The site on nitrogen regulatory protein P-II posed a problem of mixed chemistry. Its helices and loops placed acidic and basic side chains beside small nonpolar ones, so an antibody Fv had to accommodate charge, hydrogen bonding and hydrophobic surface together. Nothing was measured in a laboratory: every structure was predicted, and every effect was judged by computation.

Target sequence: MKKLEIIIQPEKLEALKTILDASNVSGIMISNIMGYGNQKGHKQFYRGAEYSVNLLPKIKVETVVEPEVAEPLIRKIVEEIKTGAYGDGKIFVYEVQDAVRIRTGERGSAAL

Starting antibody: VH: QVELVQSGAEVKKPGESLKISCKGSGYTDETFLIGWVRQAPGKGLEWMGIIRPSDSNTRYSPSFQGQVTISADKSISTAYLQWSSLKASDTAMYYCATWDSYTVALAYWGQGTLVTVSS VL: DIALTQPASVSGSPGQSITISCTGTSSDVLSKSFLSWYQQHPGKAPKLMIYDFNKRPSGVSNRFSGSKSGNTASLTISGLQAEDEADYYCSSTKLQQLIFVFGGGTKLTVL

Co-folded model of the target and the binder:
């Protein structure tokens, strides 16, 4: 099984949800996060001094899929979310050894 | 390049068991899947189910759940389609095909196995 | 439940263009799936002709093209040739479950 950790700009969340729903994935976890990187951040002042804050809001979406689903799903996400600009995001792919549904004790693909 | 070779044609009577095979000539990994498709004489294609031989994960069409058994032996890259008790209505051509993650389609097909069930 | 509707038959003359339709029975069916087209000559296994609505596998003639409009996918064959006479099936699947649905098939006759 594969876990996809998808980091995107907040305005892309609805497009991503549509893609994931259309791919019939078995569950989605969504988190608000702050990204730190090379993009210019906010300026703020503290006690008369100017500071630059390089923290930008991002959305993290996590889902676990069957091994054969990962590549076609990644391809579809890239095609639909990509703008070509900095900050388009990243997808991290993890190997998942097992999954357990708490209610039933079902394991692996049955737990998805 | 994937090549699928199916077992030969079968002539059976109602109530008999049968197991037909589909051998792949490719290296098996966790994204290699073999599906089964039925075609009754003069009729269209019907999806039966698919197996991932690496872990024997099997997904059946609702129409065929409990009607057949799909299994695999990953050590020889072979999938099987099995009936415990054949019916005359099981008379059909049976194809195996590989799902391909790039095309998200059934990219490679076996030659077919004709199964005839008659008294 | 998802079903795909195709015309039972279509015909055309050599050199013409013809189109075979494939319509989902529920709205948004095709917008949420992957669709492929297969050619089957009598006594032969099906051959993948189009995948992901409009893409051709290597070795498939560019006379074959696919398109989608709303809940209908179309296979177009231009420059019709005698060897194009065959049965044509559309098929859809959703990721994760990998349950394929086939259309009923369309017999193409070249007159």
């Amino acid at each position: 099984m594969k876990k996809l950790e998808i980091i995107i700009q907040p305005e892309k969340l609805e497009a991503l949800k549509t893609i994931l729903d259309a791919s019939n994935v078995s569950g989605i976890m969504i988190s608000n996060i702050m990204g730190y990187g090379n993009q210019k951040g906010h300026k703020q002042f503290y006690r008369g001094a100017e500071y630059s804050v390089n923290l930008l809001p991002k959305i993290k979406v996590e889902t676990v899929v069957e091994p054969e689903v990962a590549e076609p799903l990644i391809r579809k996400i890239v095609e639909e979310i990509k703008t070509g600009a900095y900050g388009d995001g990243k997808i991290f792919v993890y190997e998942v050894q097992d999954a357990v549904r708490i209610r039933t004790g079902e394991r692996g693909s049955a737990a998805l | 390049q994937v090549e699928l070779v199916q077992s030969g044609a079968e002539v059976k009577k109602p109530g008999e068991s049968l197991k037909i095979s589909c051998k792949g000539s490719g290296y098996t990994d966790e994204t290699f899947l073999i599906g089964w498709v039925r075609q009754a004489p003069g009729k269209g294609l019907e999806w039966m189910g698919i197996i991932r031989p690496s872990d024997s994960n099997t997904r059946y069409s609702p129409s065929f759940q409990g009607q057949v058994t799909i299994s695999a032996d990953k050590s020889i890259s072979t999938a099987y389609l099995q009936w415990s008790s054949l019916k005359a209505s099981d008379t059909a051509m049976y194809y195996c095909a590989t799902w391909d993650s790039y095309t998200v389609a059934l990219a490679y097909w076996g030659q077919g196995t004709l199964v005839t069930v008659s008294s | 439940d998802i079903a795909l509707t195709q015309p039972a038959s279509v015909s055309g003359s050599p050199g013409q263009s013809i189109t075979i339709s494939c319509t989902g029975t529920s709205s948004d069916v095709l917008s949420k799936s992957f669709l492929s087209w297969y050619q089957q000559h009598p006594g032969k296994a099906p051959k993948l002709m189009i995948y992901d609505f409009n893409k051709r596998p290597s070795g498939v003639s560019n006379r074959f093209s696919g398109s989608k409009s709303g809940n209908t996918a179309s296979l177009t064959i231009s420059g019709l040739q005698a060897e194009d006479e065959a049965d044509y099936y559309c098929s859809s699947t959703k990721l994760q479950q990998l349950i394929f649905v086939f259309g009923g098939g369309t017999k193409l006759t070249v007159l």

Residues were numbered sequentially along each chain, not by an antibody convention. In the starting model, heavy-chain Arg52 formed salt bridges with target Glu66 and Glu68, while the third light-chain hypervariable loop lay across target Ser23, Asn24 and Val69. Each mutant was compared with the parent sequence, meaning the best design up to that point.

Our calculations indicated that heavy-chain Trp99→Arg + light-chain Leu95→Met favored complex formation. Arginine kept the tryptophan's packing against target Glu68 and added a hydrogen bond to its backbone, plausibly a good use of a cationic donor in acidic surroundings. Methionine retained the leucine's contacts with target Ser23, Val69 and Leu73 but not Pro72. Neither substitution could be credited alone, and both entered the parent sequence.

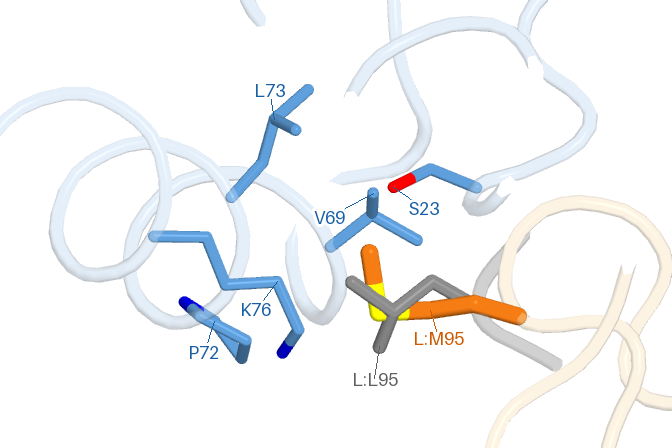
Light-chain Leu95→Met beside target Ser23, Val69, Pro72 and Leu73, with the old side chain gray, the new one orange and target residues blue. The close-ups each come from a single predicted structure, whose polar contacts are dashed; the text follows the consensus of the predictions, so the two can differ.

In predicted binding, heavy-chain Tyr102→Leu + light-chain Ser33→Met made the antibody far inferior to the parent sequence. Leucine still lay against target Arg75, and methionine, like serine, only grazed target Ala22. Light-chain Met95 lost target Leu73. An aromatic ring may have suited the flat, charged end of the arginine better, but the contacts scarcely explained so large a decline.

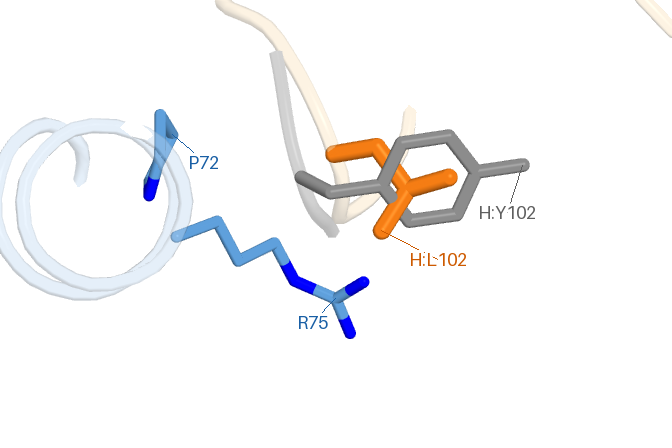
Heavy-chain Tyr102→Leu near target Pro72 and Arg75.

The heavy-chain Arg52→Tyr + light-chain Phe34→Asp + light-chain Met95→Val mutant showed greatly reduced computed binding and could not be placed reliably on the target. The arginine had paired with target Glu66 and Glu68, which neutral tyrosine could not do electrostatically. The phenylalanine had covered target Ala22, Ser23 and Lys76, and shortening both light-chain side chains probably sacrificed packing as well.

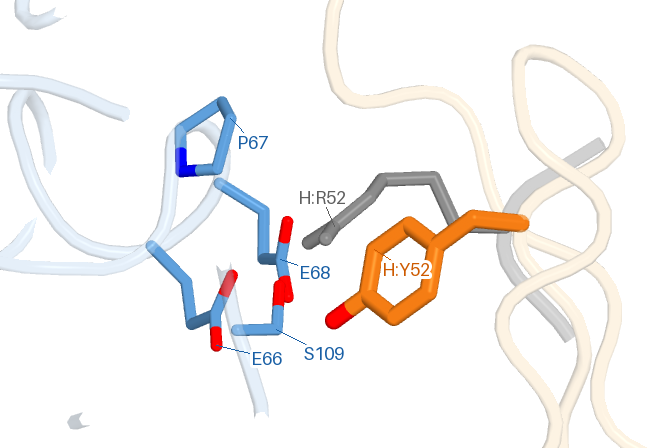
Heavy-chain Arg52→Tyr, laid onto the parent's pose, with target Glu66, Pro67, Glu68 and Ser109.

When the light chain took on Ser31→Thr + Asp52→Pro + Leu98→Gly, its predicted engagement was severely impaired, and no dependable complex emerged. The serine had hardly reached the target, but the aspartate had formed a salt bridge with target Lys76 and the leucine had rested on target Glu68. Besides removing those side chains, proline and glycine may have disturbed the loop conformations.

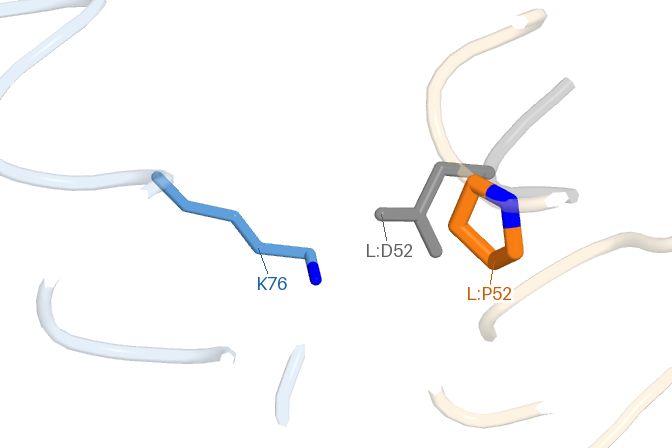
Light-chain Asp52→Pro, laid onto the parent's pose, beside target Lys76.

For light-chain Gln96→Met, the computed strength of binding shrank sharply, leaving the antibody's placement uncertain. Glutamine had packed against target Asn24 and Val65 and hydrogen-bonded to the backbone of target Glu66, while its own backbone bonded to that of target Ser23. Methionine lacks a side-chain donor, and this parent sequence apparently could not spare the amide.

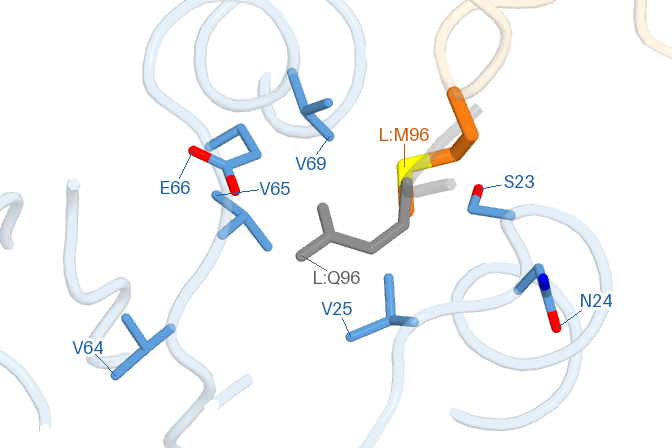
Light-chain Gln96→Met among target Ser23, Asn24, Val65 and Glu66.

Heavy-chain Asn57→Asp + Ser101→Gly gave an antibody predicted to bind far more loosely than the parent sequence. Aspartate preserved a hydrogen bond to target Ser109 but brought negative charge close to target Glu66, a likely source of repulsion. The serine had made only marginal contact, although glycine may have loosened its loop. Heavy-chain Arg52 also lost its bond to target Ser109.

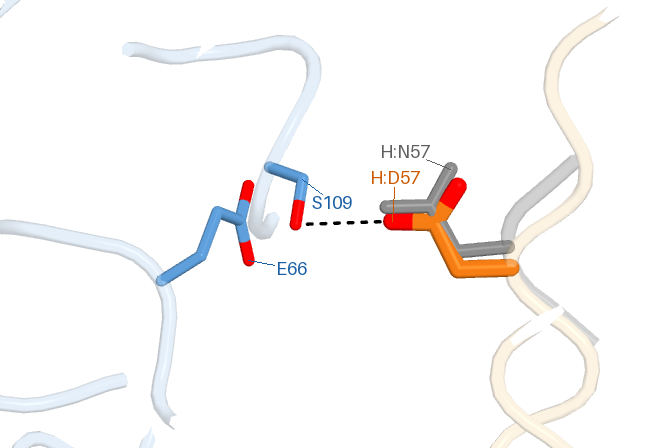
Heavy-chain Asn57→Asp beside target Glu66 and Ser109.

The calculations indicated that heavy-chain Arg99→Leu + light-chain Asp52→Tyr + light-chain Gln96→Tyr strongly disfavored complex formation. With no trustworthy pose, only the old contacts offered an explanation. The replaced side chains had supplied hydrogen bonds to the backbone at target Glu68 and Glu66 and the salt bridge to target Lys76, and any of these losses could have contributed.

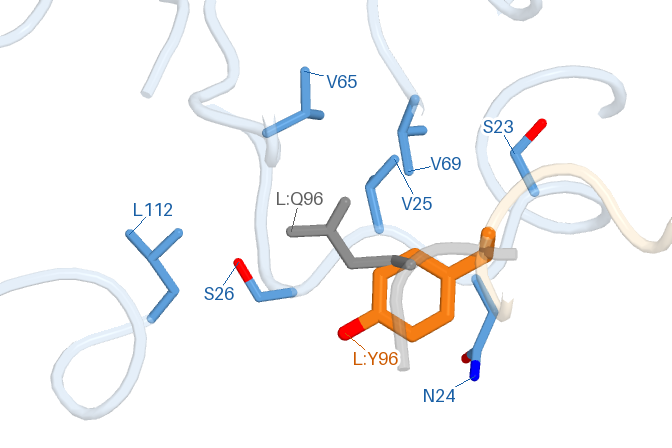
Light-chain Gln96→Tyr near target Ser23, Asn24, Val65 and Val69.

In modelled binding, light-chain Ser33→Asn + Phe34→Tyr + Met95→Leu left the antibody far inferior to the parent sequence. Tyrosine gained a hydrogen bond to target Ser23 but gave up the phenylalanine's packing, apparently a poor exchange. Leucine touched target Glu68 and Val69, leaving Ser23 and Leu73, and asparagine remained peripheral. The backbone bond between light-chain Gln96 and target Ser23 also disappeared.

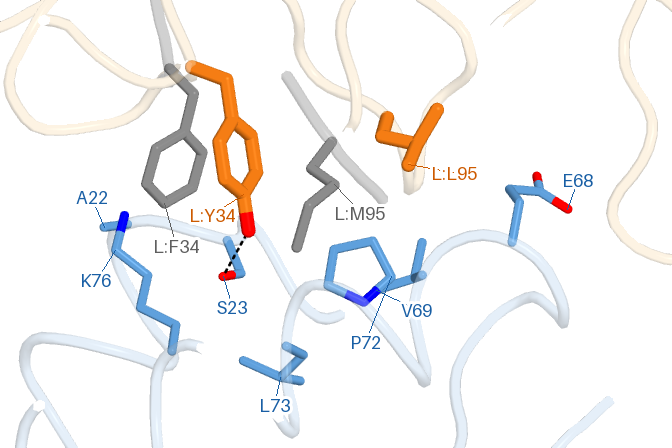
Light-chain Met95→Leu and Phe34→Tyr with target Ala22, Ser23, Glu68, Val69 and Lys76.

The light-chain Phe34→Trp mutant showed improved predicted binding and became the parent sequence. Where phenylalanine had packed against target Ala22, Ser23 and Lys76, tryptophan hydrogen-bonded to Ser23 and spread across Pro72, Leu73 and Lys76. An indole offers a donor and a broad nonpolar face together, which probably explained the gain, even though light-chain Met95 lost contact with target Val69 and Leu73.

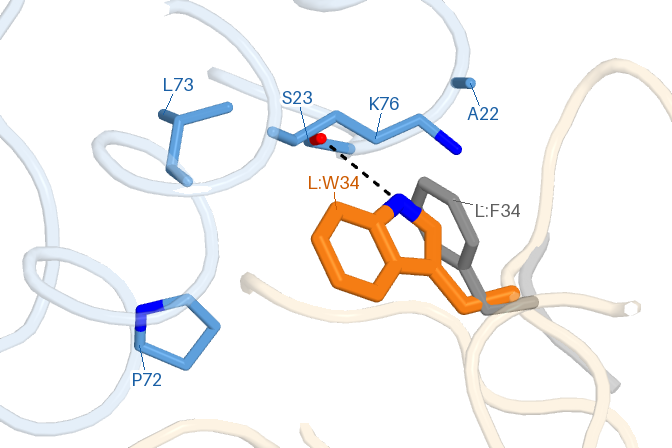
Light-chain Phe34→Trp among target Ala22, Ser23, Pro72, Leu73 and Lys76.

When the antibody took on heavy-chain Val104→Met + light-chain Gln96→Met + light-chain Leu98→Arg, its predicted engagement was enhanced, and all three substitutions were carried forward. Arginine replaced simple packing on target Glu68 with salt bridges to both Glu66 and Glu68. Heavy-chain Met104 kept the valine's contact with target Glu68, while light-chain Met96 gave up the glutamine's hydrogen bonds and lay against target Asn24, Val65, Glu66 and Val69. That same substitution had been very damaging alone, so its effect evidently depended on context. The new salt bridges or the earlier tryptophan may have compensated.

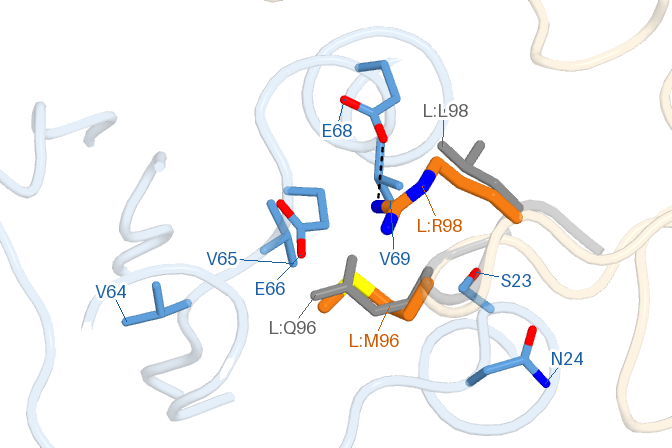
Light-chain Gln96→Met and Leu98→Arg with target Asn24, Val65, Glu66, Glu68 and Val69.

For heavy-chain Leu33→Lys + heavy-chain Thr103→Ile + light-chain Thr93→Arg, the expected strength of binding fell steeply, and no reliable pose was found. The leucine had packed against target Glu68, whereas both threonines had merely brushed the target. Adding positive charge was thus not sufficient, perhaps because the larger side chains disrupted the antibody's own loop packing.

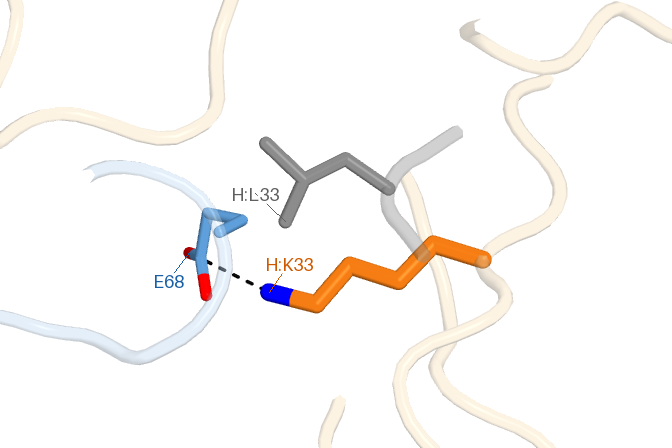
Heavy-chain Leu33→Lys beside target Glu68.

Heavy-chain Arg99→Thr + light-chain Trp34→Phe + light-chain Met96→Gln yielded a mutant predicted to bind much more loosely. Threonine made no stable contact where arginine had held target Glu68, and phenylalanine only skimmed target Ser23 and Lys76. Heavy-chain Glu30 also lost its salt bridge to target Lys2. Glutamine recovered its bond to the backbone of target Glu66, seemingly too little to offset these losses.

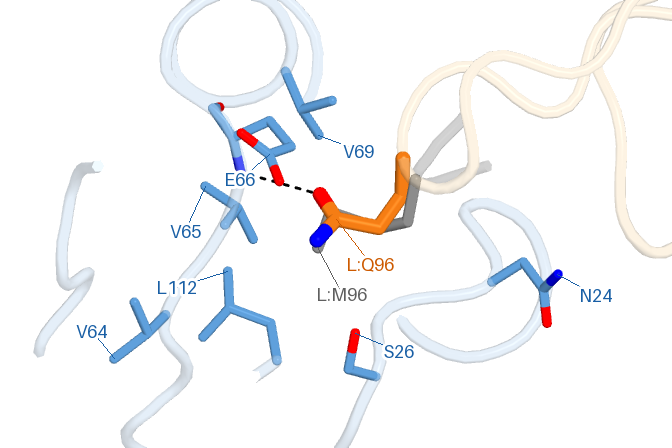
Light-chain Met96→Gln near target Asn24, Val65, Glu66 and Val69.

Our calculations indicated that heavy-chain Tyr102→Ile strongly disfavored the complex. Tyrosine had packed against target Arg75, which isoleucine hardly reached, and heavy-chain Arg99 lost its hold on target Glu68. Together with the earlier leucine mutant, this suggested that aliphatic bulk could not replace the tyrosine, which may also have helped to position its loop.

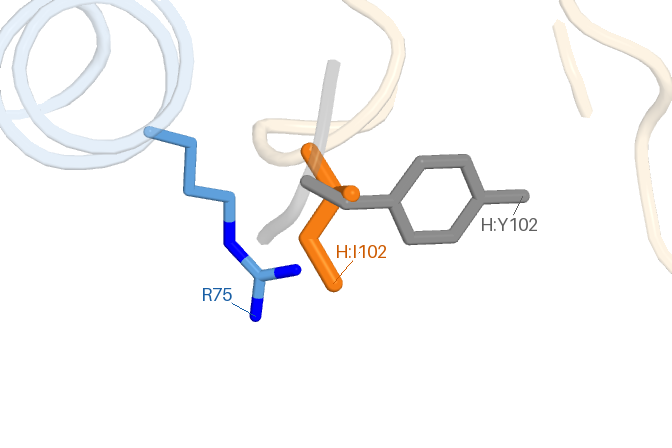
Heavy-chain Tyr102→Ile beside target Arg75.

In computed binding, heavy-chain Thr103→His + light-chain Lys32→Asn + light-chain Trp34→Arg made the antibody far inferior to the parent sequence. Histidine stayed marginal, and asparagine preserved a backbone hydrogen bond to target Asn24. Arginine kept the bond to target Ser23 but none of the indole's packing. Its charge may also have been unwelcome near target Lys76, which lost its salt bridge to light-chain Asp52.

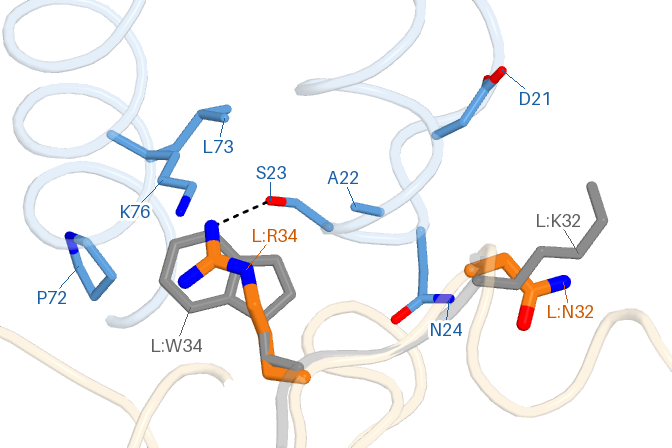
Light-chain Trp34→Arg and Lys32→Asn with target Ser23, Asn24, Pro72, Leu73 and Lys76.

The heavy-chain Arg99→Lys + light-chain Trp34→Tyr + light-chain Met96→Gln mutant showed reduced predicted binding. Lysine reproduced the arginine's contacts with target Glu68, and glutamine regained its hydrogen bonds. Tyrosine packed against target Ala22, Ser23 and Lys76 but lacked the indole's hydrogen bond and its reach to Pro72 and Leu73. Light-chain Arg98 also lost its salt bridge to target Glu66, and either loss could have mattered.

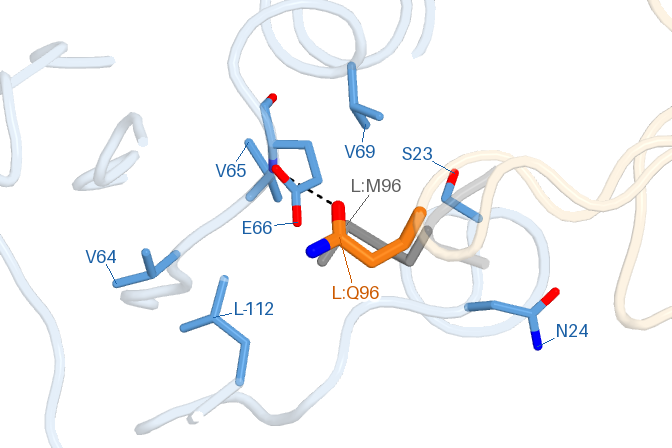
Light-chain Met96→Gln among target Ser23, Asn24, Val65 and Glu66.

Light-chain Ser31→Asn left predicted binding about on par with the parent sequence, which was retained. Both side chains only brushed target Asp21 and Ala22, consistent with a position at the rim of the interface.

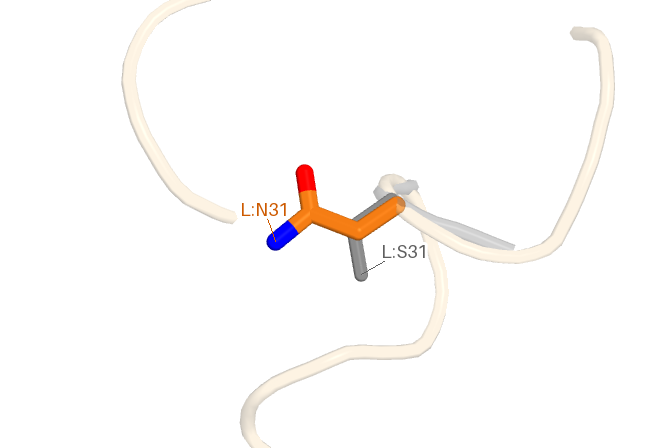
Light-chain Ser31→Asn, with no target residue near enough to be drawn.

The best design carried heavy-chain Trp99→Arg + Val104→Met and light-chain Phe34→Trp + Leu95→Met + Gln96→Met + Leu98→Arg. It was predicted to bind far better than the starting antibody, and its interface was modelled with confidence.

Final antibody: VH: QVELVQSGAEVKKPGESLKISCKGSGYTDETFLIGWVRQAPGKGLEWMGIIRPSDSNTRYSPSFQGQVTISADKSISTAYLQWSSLKASDTAMYYCATRDSYTMALAYWGQGTLVTVSS VL: DIALTQPASVSGSPGQSITISCTGTSSDVLSKSWLSWYQQHPGKAPKLMIYDFNKRPSGVSNRFSGSKSGNTASLTISGLQAEDEADYYCSSTKMMQRIFVFGGGTKLTVL

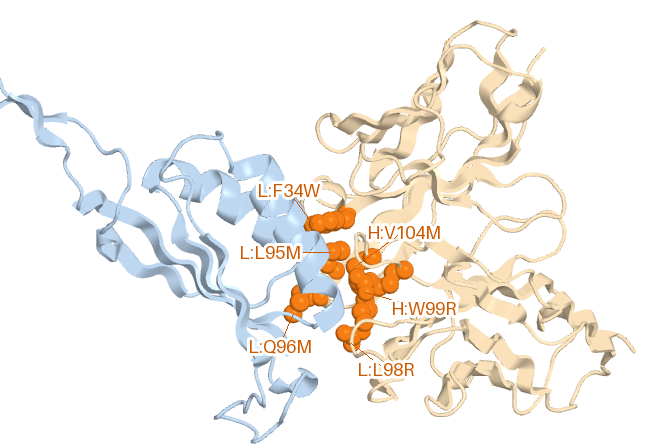
The whole final complex, with the target pale blue, the antibody pale orange and side chains that differ from the start as orange spheres.

Overall, the predictions favored well-placed cations around target Glu66 and Glu68: heavy-chain Arg52 and light-chain Arg98 for salt bridges, and a long donor such as heavy-chain Arg99 for the Glu68 backbone. They also favored two aromatic residues, heavy-chain Tyr102 against target Arg75 and light-chain Trp34, which combined a hydrogen bond to target Ser23 with packing across Pro72, Leu73 and Lys76. Around these, the preferred design paired light-chain Asp52 with target Lys76 and supplied nonpolar packing from heavy-chain Leu33 and Met104 and light-chain Met95 and Met96, the last accepted only alongside other substitutions.

The predictions argued against an aliphatic residue at heavy-chain position 102. With less certainty, because the substitutions came in groups, they also disfavored negative charge near target Glu66, a short side chain at heavy-chain position 99, smaller or charged replacements for light-chain Trp34, new glycine or proline in the binding loops, and indiscriminate addition of positive charge.